User: My antibody Fv covers a surface of strands, with neighbouring loops and helices, on a DUF4258 domain-containing protein from Chloroflexota.

Target: MSLRDIQERIQTNNYCLTRHALEECRARQIRLQDVKDAVSNGKVIETHVDDWGFDCFLVAGERFKGDVIHVACKIVEDVLQINMVYYPHPHLWEIDRKRKKR

Starting Fv: VH: QVQLVESGPEMRKPGESLKISCKTSGYFGFFFSFAWVRQLPGKGLQWMGIIYRVDGETRYHPSVQGHVTMSTDSSLTTAYLQWSSLKASDTGIYYCARNSSLDRERALFRSWGQGTLVTVSS VL: DIQLTQSPDSLAVSLGERATINCKSSQSLFDSIYNKNLLAWYQHKSGQPPKLLFFWASKRESGVSDRFSGSGSGTDFTLTIDNLQAEDVALYYCQHFLELPANFGQGTKLEIK

Structure prediction before any mutation:
């Protein structure tokens, strides 16, 4: 359900990237289309309600086969806000999984 | 329930080094950051800076830039605040706080440590 | 940098009466993306860490008494404490979270008259 809502906003251009997300994309040579492709073929691997009460989502997807990126986003006033775009570091992901299960 | 536990009180002389810590327990997402807020004698709360857990980026208040260093441990559950050379004017209470907003420019603090008293005197 | 000025610096109010604390920002704290004023209030009691009372100027944090209220917009904000209790003796701070540095006001000391 929530993944479809995210993908729908991508498809209808009802989204924005924060300045930080744009800077991350530029630094890593990730095109906007790569982010859209990753969200379109990805899956939500984490959900969380932040300190402000917004539903936050971590989407894992491929910009092309075998090239997995993480897209952190939230929905603000019915607009999908893309806040972070990065390559997952396996060590950090494992640490978070252990802490989450507690 | 997320808890922030700071290291104990410290007594130092001017020119000495110091590293204090803030250990978090519980889980509050991938995007949390640690902030340090101090209260100097006779002064109000002052935001000192923030360190983002995900990539280690730091943003300092101009008044402490170059004077303190913020860092985290390898497990990313402990934040540190350190001085290479303390001044008497560093005497005060140092709080760590959590921010979990994905918006890196927006620092709101719901969870706080208990505070670390740092006393710097001859 | 955005500067916050609180008034008064200190305030003595009788038990059961109303305390009013004002916070003025050097620029508007309204954010059109969030459609909110990015202003928070904190209570700081001696020997305890600060406690978040309100965010978005008027959104009460969970567990905060309904005797407290936050109001205002743009550059002018108010924290009101009705039916003052002895446990309300504390320092009170406004803080903006529109940009970094996330400055606090200078604080207001509230005492029982």
């Amino acid at each position: 359900m929530s993944l479809r809502d995210i993908q729908e906003r991508i498809q209808t251009n009802n989204y924005c990237l924060t300045r930080h997300a744009l800077e991350e994309c530029r630094a890593r040579q990730i095109r906007l289309q790569d982010v859209k492709d990753a969200v379109s073929n990805g899956k939500v691997i984490e959900t969380h309600v932040d300190d402000w009460g917004f539903d936050c989502f971590l989407v894992a997807g491929e910009r092309f086969k075998g090239d997995v990126i993480h897209v952190a986003c939230k929905i603000v006033e019915d607009v999908l806000q893309i806040n972070m775009v990065y390559y997952p570091h396996p060590h950090l992901w494992e640490i978070d999984r252990k802490r989450k299960k507690r | 329930q997320v808890q922030l536990v700071e290291s104990g009180p410290e007594m130092r002389k001017p020119g000495e080094s110091l590293k204090i810590s803030c250990k978090t327990s519980g889980y509050f997402g991938f995007f949390f950051s640690f902030a340090w807020v101090r209260q100097l004698p006779g002064k109000g709360l002052q935001w000192m800076g923030i360190i983002y857990r995900v990539d280690g980026e730091t943003r300092y208040h101009p008044s402490v830039q170059g004077h303190v260093t913020m860092s985290t441990d390898s497990s990313l559950t402990t934040a540190y605040l350190q001085w290479s050379s303390l001044k008497a004017s560093d005497t005060g209470i140092y709080y760590c706080a959590r921010n979990s907003s994905l918006d890196r420019e927006r620092a709101l603090f719901r969870s706080w440590g208990q505070g670390t008293l740092v006393t710097v005197s001859s | 940098d955005i500067q916050l000025t609180q008034s008064p610096d200190s305030l003595a109010v009788s038990l059961g009466e109303r305390a009013t604390i004002n916070c003025k920002s050097s620029q508007s704290l309204f954010d059109s993306i969030y459609n909110k004023n990015l202003l928070a209030w904190y209570q700081h009691k001696s020997g305890q860490p600060p406690k978040l009372l309100f965010f978005w100027a008027s959104k009460r944090e969970s567990g905060v008494s309904d005797r407290f209220s936050g109001s205002g917009s743009g550059t002018d904000f108010t924290l009101t404490i009705d039916n003052l209790q002895a446990e309300d003796v504390a320092l009170y701070y406004c803080q903006h979270f529109l940009e970094l540095p996330a400055n606090f006001g200078q604080g207001t000391k509230l005492e029982i008259k």

What sits where?

Reply: Every structure and binding call here is predicted rather than measured. Numbering is sequential along each chain; binder residues carry VH or VL, and unlabelled residues are the target's. CDR-H1 lies across E46, L58 and M84, CDR-H3 reaches H20, D51 and A72, and both chains surround the loop residue W52.

User: Quick sanity check on VH Y27I/G29Y/D103Q: gain, loss, or wash?

Reply: A large predicted loss, with no reliable placement of the Fv. In the template, our current best design, VH Y27 rests against E46, R99 and K100, VH G29 grazes H48, and VH D103 grazes K74 and N83. Lost aromatic contact, crowding or lost charge could each contribute.

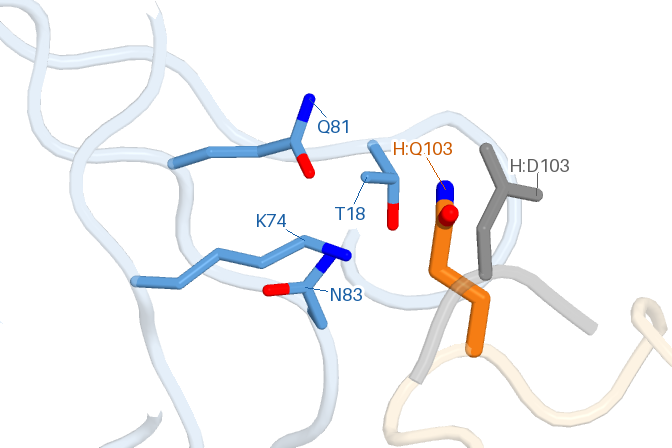
VH D103Q near K74, Q81 and N83, with the old side chain gray, the new one orange and target residues blue. Here and below, any dashes link polar atoms that lie close in one sampled model; the text counts only contacts that most of the models share.

User: Is VH Y27L/R104Q/R110T worth synthesizing for tighter binding?

Reply: Probably not; predicted binding looks unchanged. VH L27 gives up the tyrosine's contacts. VH Q104 lies against H20 and M84 without arginine's hydrogen bond to H20, and VH T110 hydrogen-bonds to D51 without the salt bridge. New contacts, including a VH R59 salt bridge to E23, may compensate.

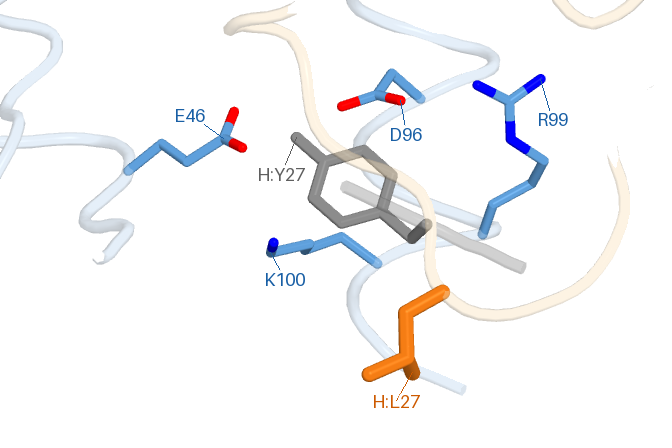
VH Y27L with E46, R99 and K100.

User: Identify the impact of VH F28I/D55G with VL Y34G on binding strength.

Reply: Predicted strength decreases, and the Fv shifts. VL Y34 lies against W52, F54, K74 and V76 and hydrogen-bonds to K74; glycine keeps none of this. That is the likeliest cause, since the replaced VH residues make little contact.

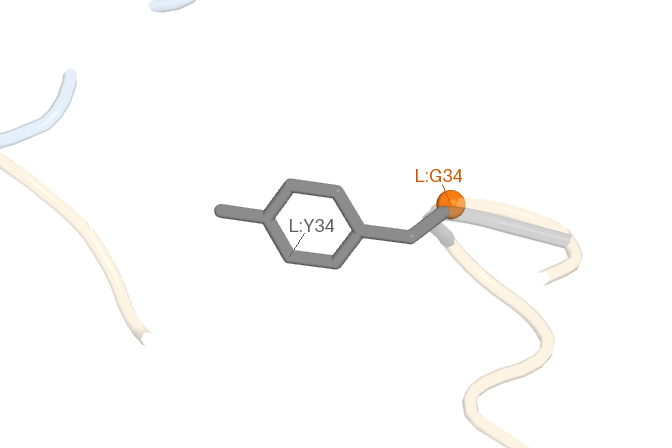
VL Y34G, with the old binder laid onto the new pose and no target residue close enough to draw.

User: And VH F30Y/R53K/S101K: gain, loss, or wash?

Reply: A predicted loss, again with a shifted pose. VH Y30 keeps E46 and L58 but trades W93 and D96 for I45 and L92. VH K53 loses arginine's salt bridge to D96, while VH K101 still meets W52. Even conservative substitutions can apparently reseat these loops.

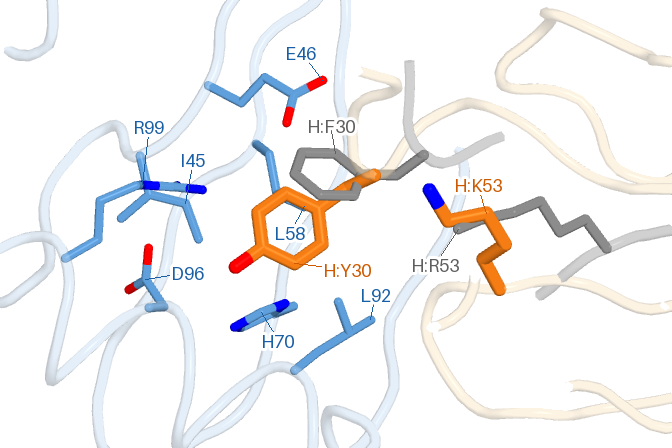
VH F30Y/R53K with I45, E46, L58, L92 and D96.

User: Is VH F31I/L108I with VL I33A worth making?

Reply: Yes, likely; it is predicted to bind better and becomes the template. VH I31 moves from phenylalanine's site on L58, A72 and M84 to H48 and D50, and VH F30 now reaches A72. VH I108 touches D51 as well as W52, while VL A33 stays peripheral. The smaller residue at VH 31 may let CDR-H1 settle differently, though no mutation is tested alone.

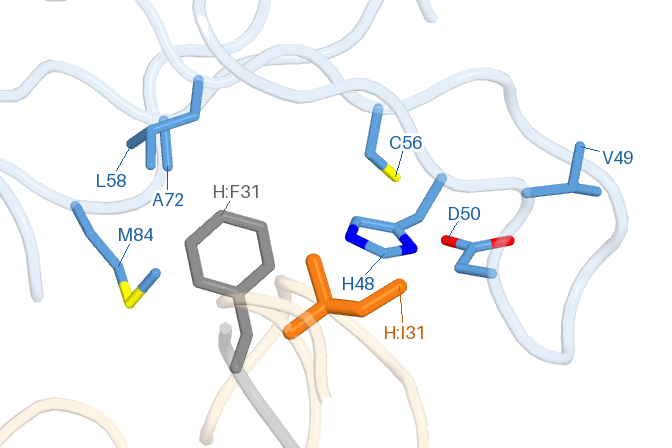
VH F31I with H48, D50, L58, A72 and M84.

User: What does VH A107S with VL A33K/F97Y do to binding strength?

Reply: It decreases in the prediction. VL Y97 keeps the W52 contact, VH 107 stays off the target, and VL K33 loses alanine's faint touch on V76 and E77. VH D103 also leaves W52. These small changes don't clearly explain the drop.

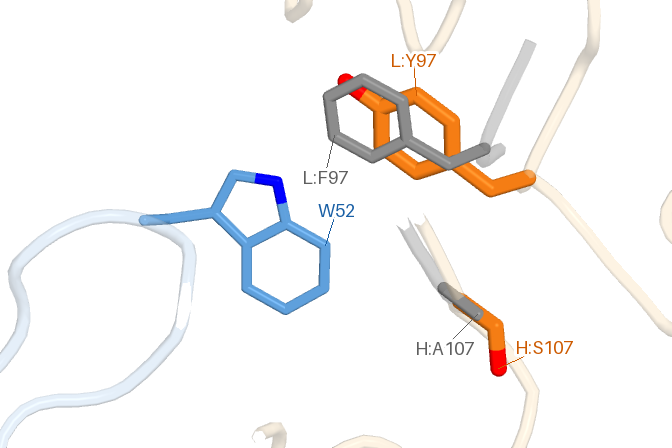
VL F97Y and VH A107S with W52.

User: Quick check on VH L102I/R106F: gain, loss, or wash?

Reply: A predicted gain, so both carry forward. VH I102 keeps leucine's contacts with C56, A72, C73, K74 and N83, and VH F106 takes over from arginine against W52. A branched side chain may fit the strands better, and an aromatic ring plausibly suits tryptophan. VH R53 also regains its D96 salt bridge, lost in the previous template.

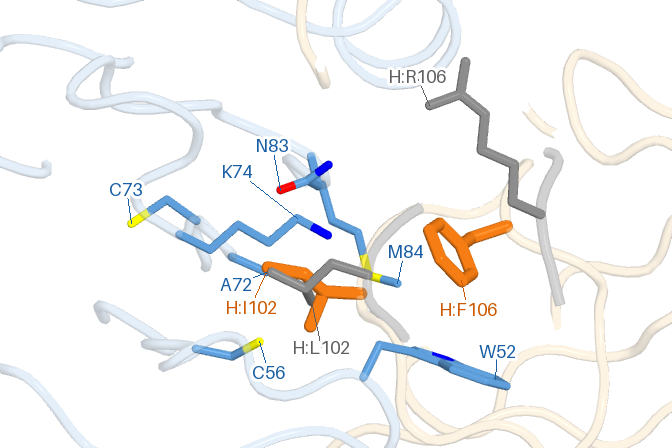
VH L102I/R106F with W52, C56, A72, C73, K74 and N83.

User: Would VH R53E/R98A/I102V be worth synthesizing?

Reply: No, it probably binds worse, going by the model. VH E53 swaps the D96 salt bridge for bridges to R99 and R102, which looks favorable. However, VH A98 loses a light touch on D51, and the shorter VH V102 no longer reaches C73. Poorer filling there may outweigh the charge pairing.

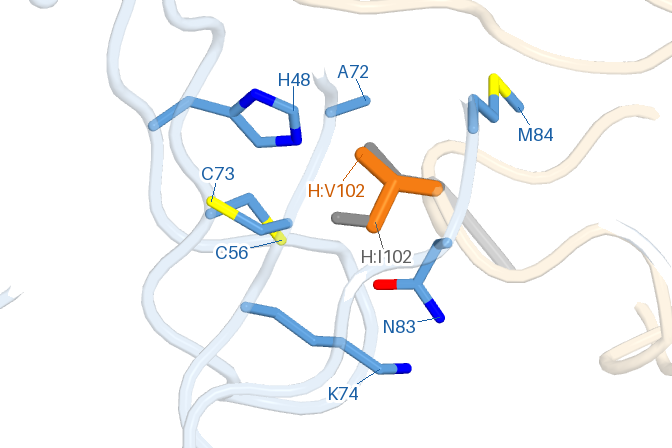
VH I102V with C56, A72, C73, K74 and N83.

User: Identify the impact of VH F30G/S100D.

Reply: Modelled binding strength decreases. VH G30 retains a backbone hydrogen bond to E46 but has no ring to cover E46 and L58. VH D100 loses serine's hydrogen bonds to H48 and the D51 side chain, and brings negative charge beside D51. Either change could be costly.

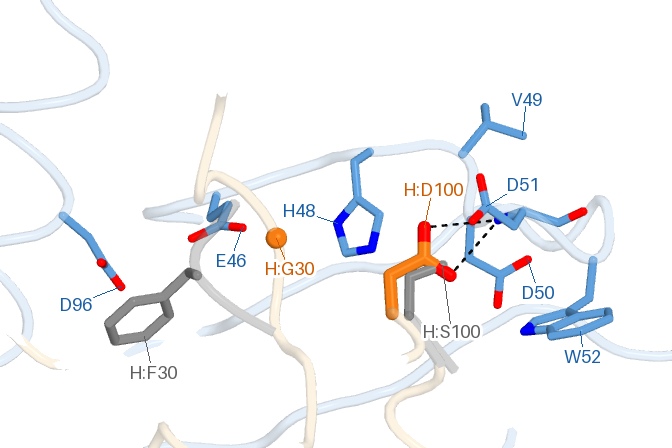
VH S100D/F30G with E46, H48, D50 and D51.

User: VH F28W/F30W/R110G: gain, loss, or wash?

Reply: A large predicted loss. VH W28 leaves R99, and VH W30 abandons L58 and the backbone bond to E46, reaching W93 and R99 instead. VH G110 loses arginine's hold on D51 and W52. Tryptophan may be too bulky here, with CDR-H3 loosening at the same time.

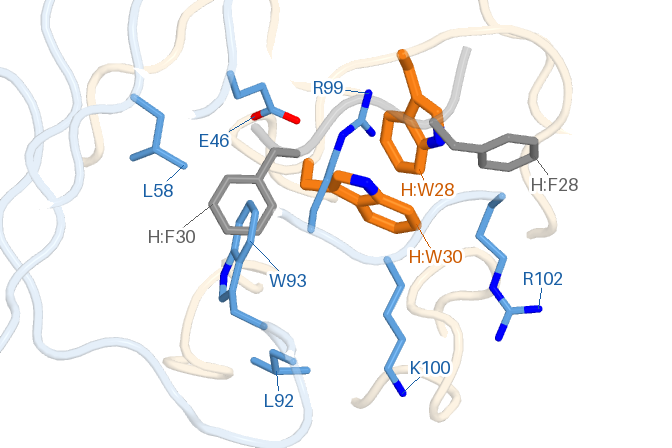
VH F30W/F28W with E46, L58, W93 and R99.

User: Should I synthesize VH V54D/S100N/E105K for tighter binding?

Reply: Yes, it is likely worth it: predicted binding improves, making this the template. VH N100 keeps the hydrogen bonds to H48 and the D51 backbone and now lies against H48, without aspartate's charge. VH F30 adds F57 contact and a backbone bond to H48. Those gains may outweigh VH D54 sitting near the like-charged E24 and VH K105 losing glutamate's bonds to R19 and H20.

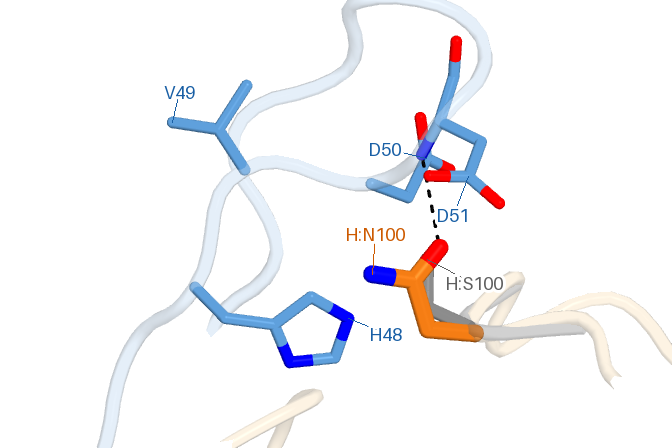
VH S100N with H48, V49, D50 and D51.

User: How does VH G29E/R53V with VL Y34V affect binding strength?

Reply: Predicted strength falls sharply, and the model cannot settle on a complex. Valine is too short to reproduce VL Y34's reach across F54, K74 and V76 and cannot make its hydrogen bonds to K74 and Q81. Replacing VH G29 may also strain CDR-H1. Removing VH R53, close to the positive R99 and R102, brings no rescue.

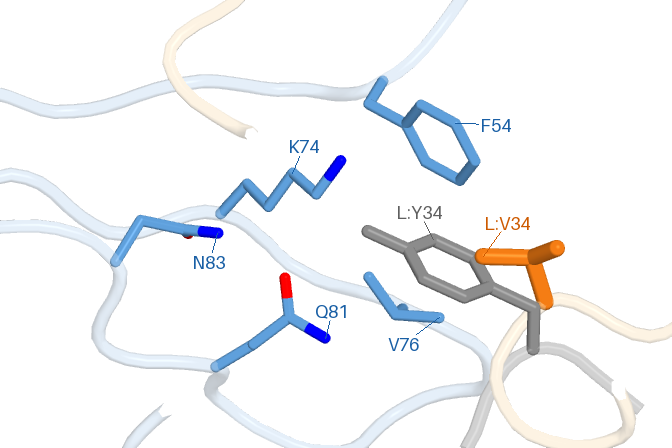
VL Y34V with F54, K74, V76 and Q81.

User: Sanity check on VH D103N/R104K: gain, loss, or wash?

Reply: A large predicted loss, leaving the binding position uncertain. VH D103 only brushes K74, Q81 and N83, while VH R104 rests against H20 and hydrogen-bonds to it. Aspartate's charge or arginine's flat guanidinium group may matter, but glutamine at VH 104 is tolerated in an earlier variant without that bond.

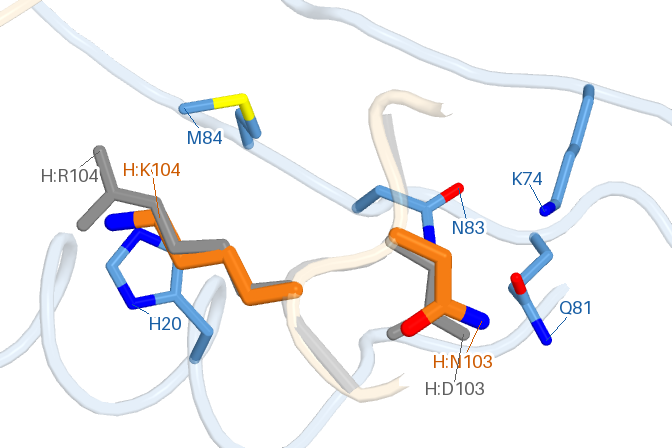
VH D103N/R104K, laid onto the earlier design's pose, with H20, K74, Q81 and N83.

User: Is VH S101E/R104V with VL F55Y worth making?

Reply: No, it is predicted to bind far worse, with no dependable docking. VH S101 sits near D50, which could repel glutamate. Valine probably cannot reach H20 as VH R104 does, and VL Y55 adds a hydroxyl to a ring that meets W52. Their effects can't be separated.

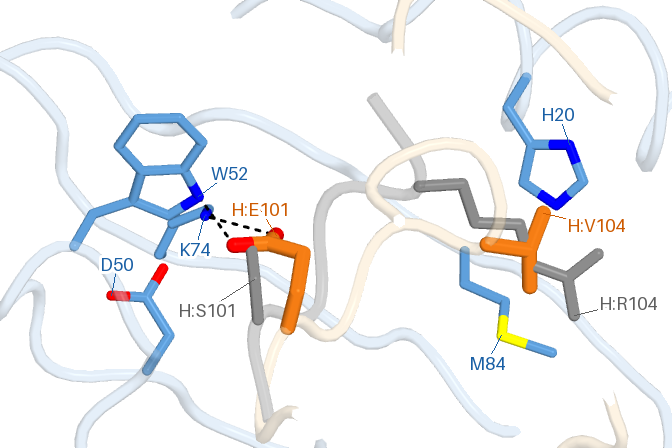
VH S101E/R104V with H20, D50, W52 and K74.

User: Identify the impact of VH I31V/R104L.

Reply: Predicted strength decreases greatly, and no convincing complex emerges. Valine shortens the side chain that touches M84, and leucine puts a nonpolar group beside H20. Arginine and glutamine are both long with flat polar ends, which may be what VH 104 needs, though it never changes alone.

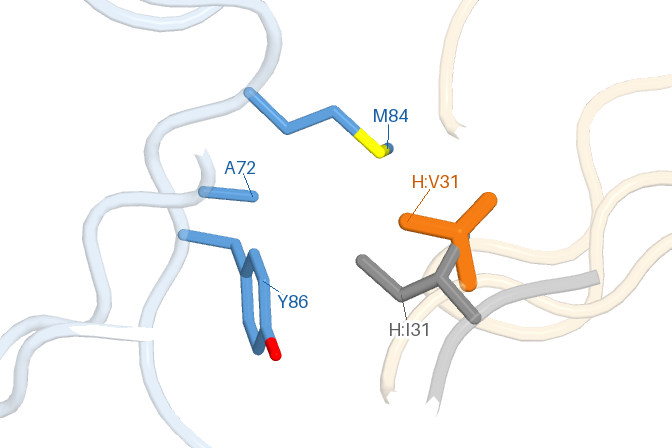
VH I31V with A72, M84 and Y86.

User: VH G29A/I108T with VL F55L: gain, loss, or wash?

Reply: A predicted loss. VH A29 presses against H48, but neighbouring VH F30 loses its backbone bond to that residue. VH T108 only skims W52, while VL L55 keeps contact. A disturbed CDR-H1 and thinner hydrophobic cover on W52 are both plausible causes.

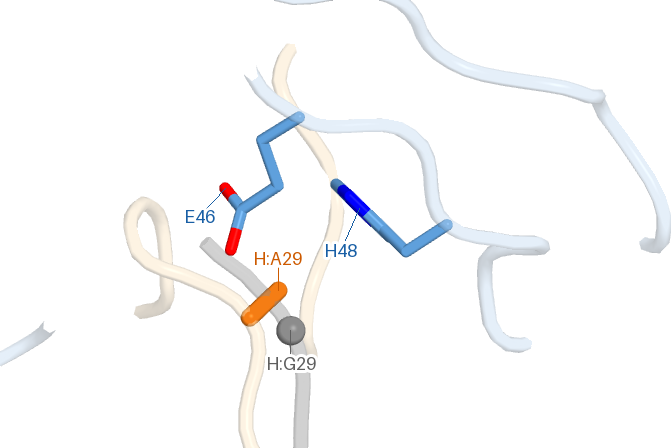
VH G29A with E46 and H48.

User: Which design comes out best?

Reply: The template carrying VH F31I/V54D/S100N/L102I/E105K/R106F/L108I and VL I33A. It is predicted to bind far better than the start, with a confidently modelled interface.

Final Fv: VH: QVQLVESGPEMRKPGESLKISCKTSGYFGFIFSFAWVRQLPGKGLQWMGIIYRDDGETRYHPSVQGHVTMSTDSSLTTAYLQWSSLKASDTGIYYCARNNSIDRKFAIFRSWGQGTLVTVSS VL: DIQLTQSPDSLAVSLGERATINCKSSQSLFDSAYNKNLLAWYQHKSGQPPKLLFFWASKRESGVSDRFSGSGSGTDFTLTIDNLQAEDVALYYCQHFLELPANFGQGTKLEIK

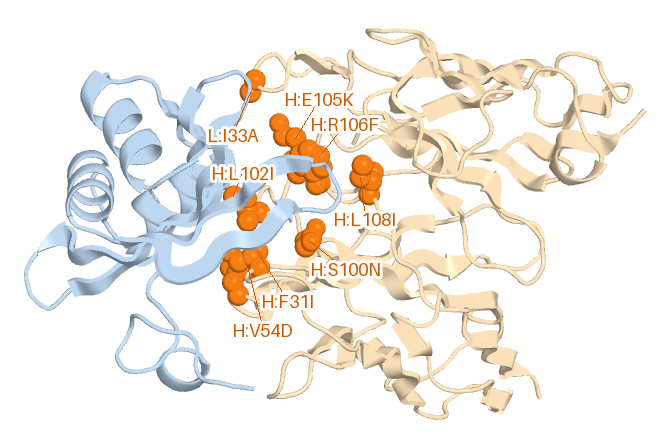
The final complex, with the target pale blue, the binder pale orange and side chains that differ from the start as orange spheres.

User: So what does this target want from a binder?

Reply: The predictions favor hydrophobic cover on the strands and W52, edged by hydrogen bonds, although every variant combines mutations, so individual preferences are inferences. On the strands, they favor phenylalanine at VH 30 across E46, H48 and L58, isoleucine at VH 31 against M84, isoleucine at VH 102 over C56, A72 and C73, and tyrosine at VL 34 reaching F54, K74 and Q81. W52 suits aromatic and aliphatic neighbours such as VH F106, VH I108 and VL F55. Around D51, they favor neutral, polar VH N100 and a hydrogen-bond donor such as VH R110. Beside H20, they favor VH R104, with VH D103 kept next to it.

They argue against replacing glycine at VH 29, resizing the VH 30 ring, shrinking VL 34 or VH 102, placing acids at VH 100 or 101 near D50 and D51, and putting nonpolar residues at VH 104.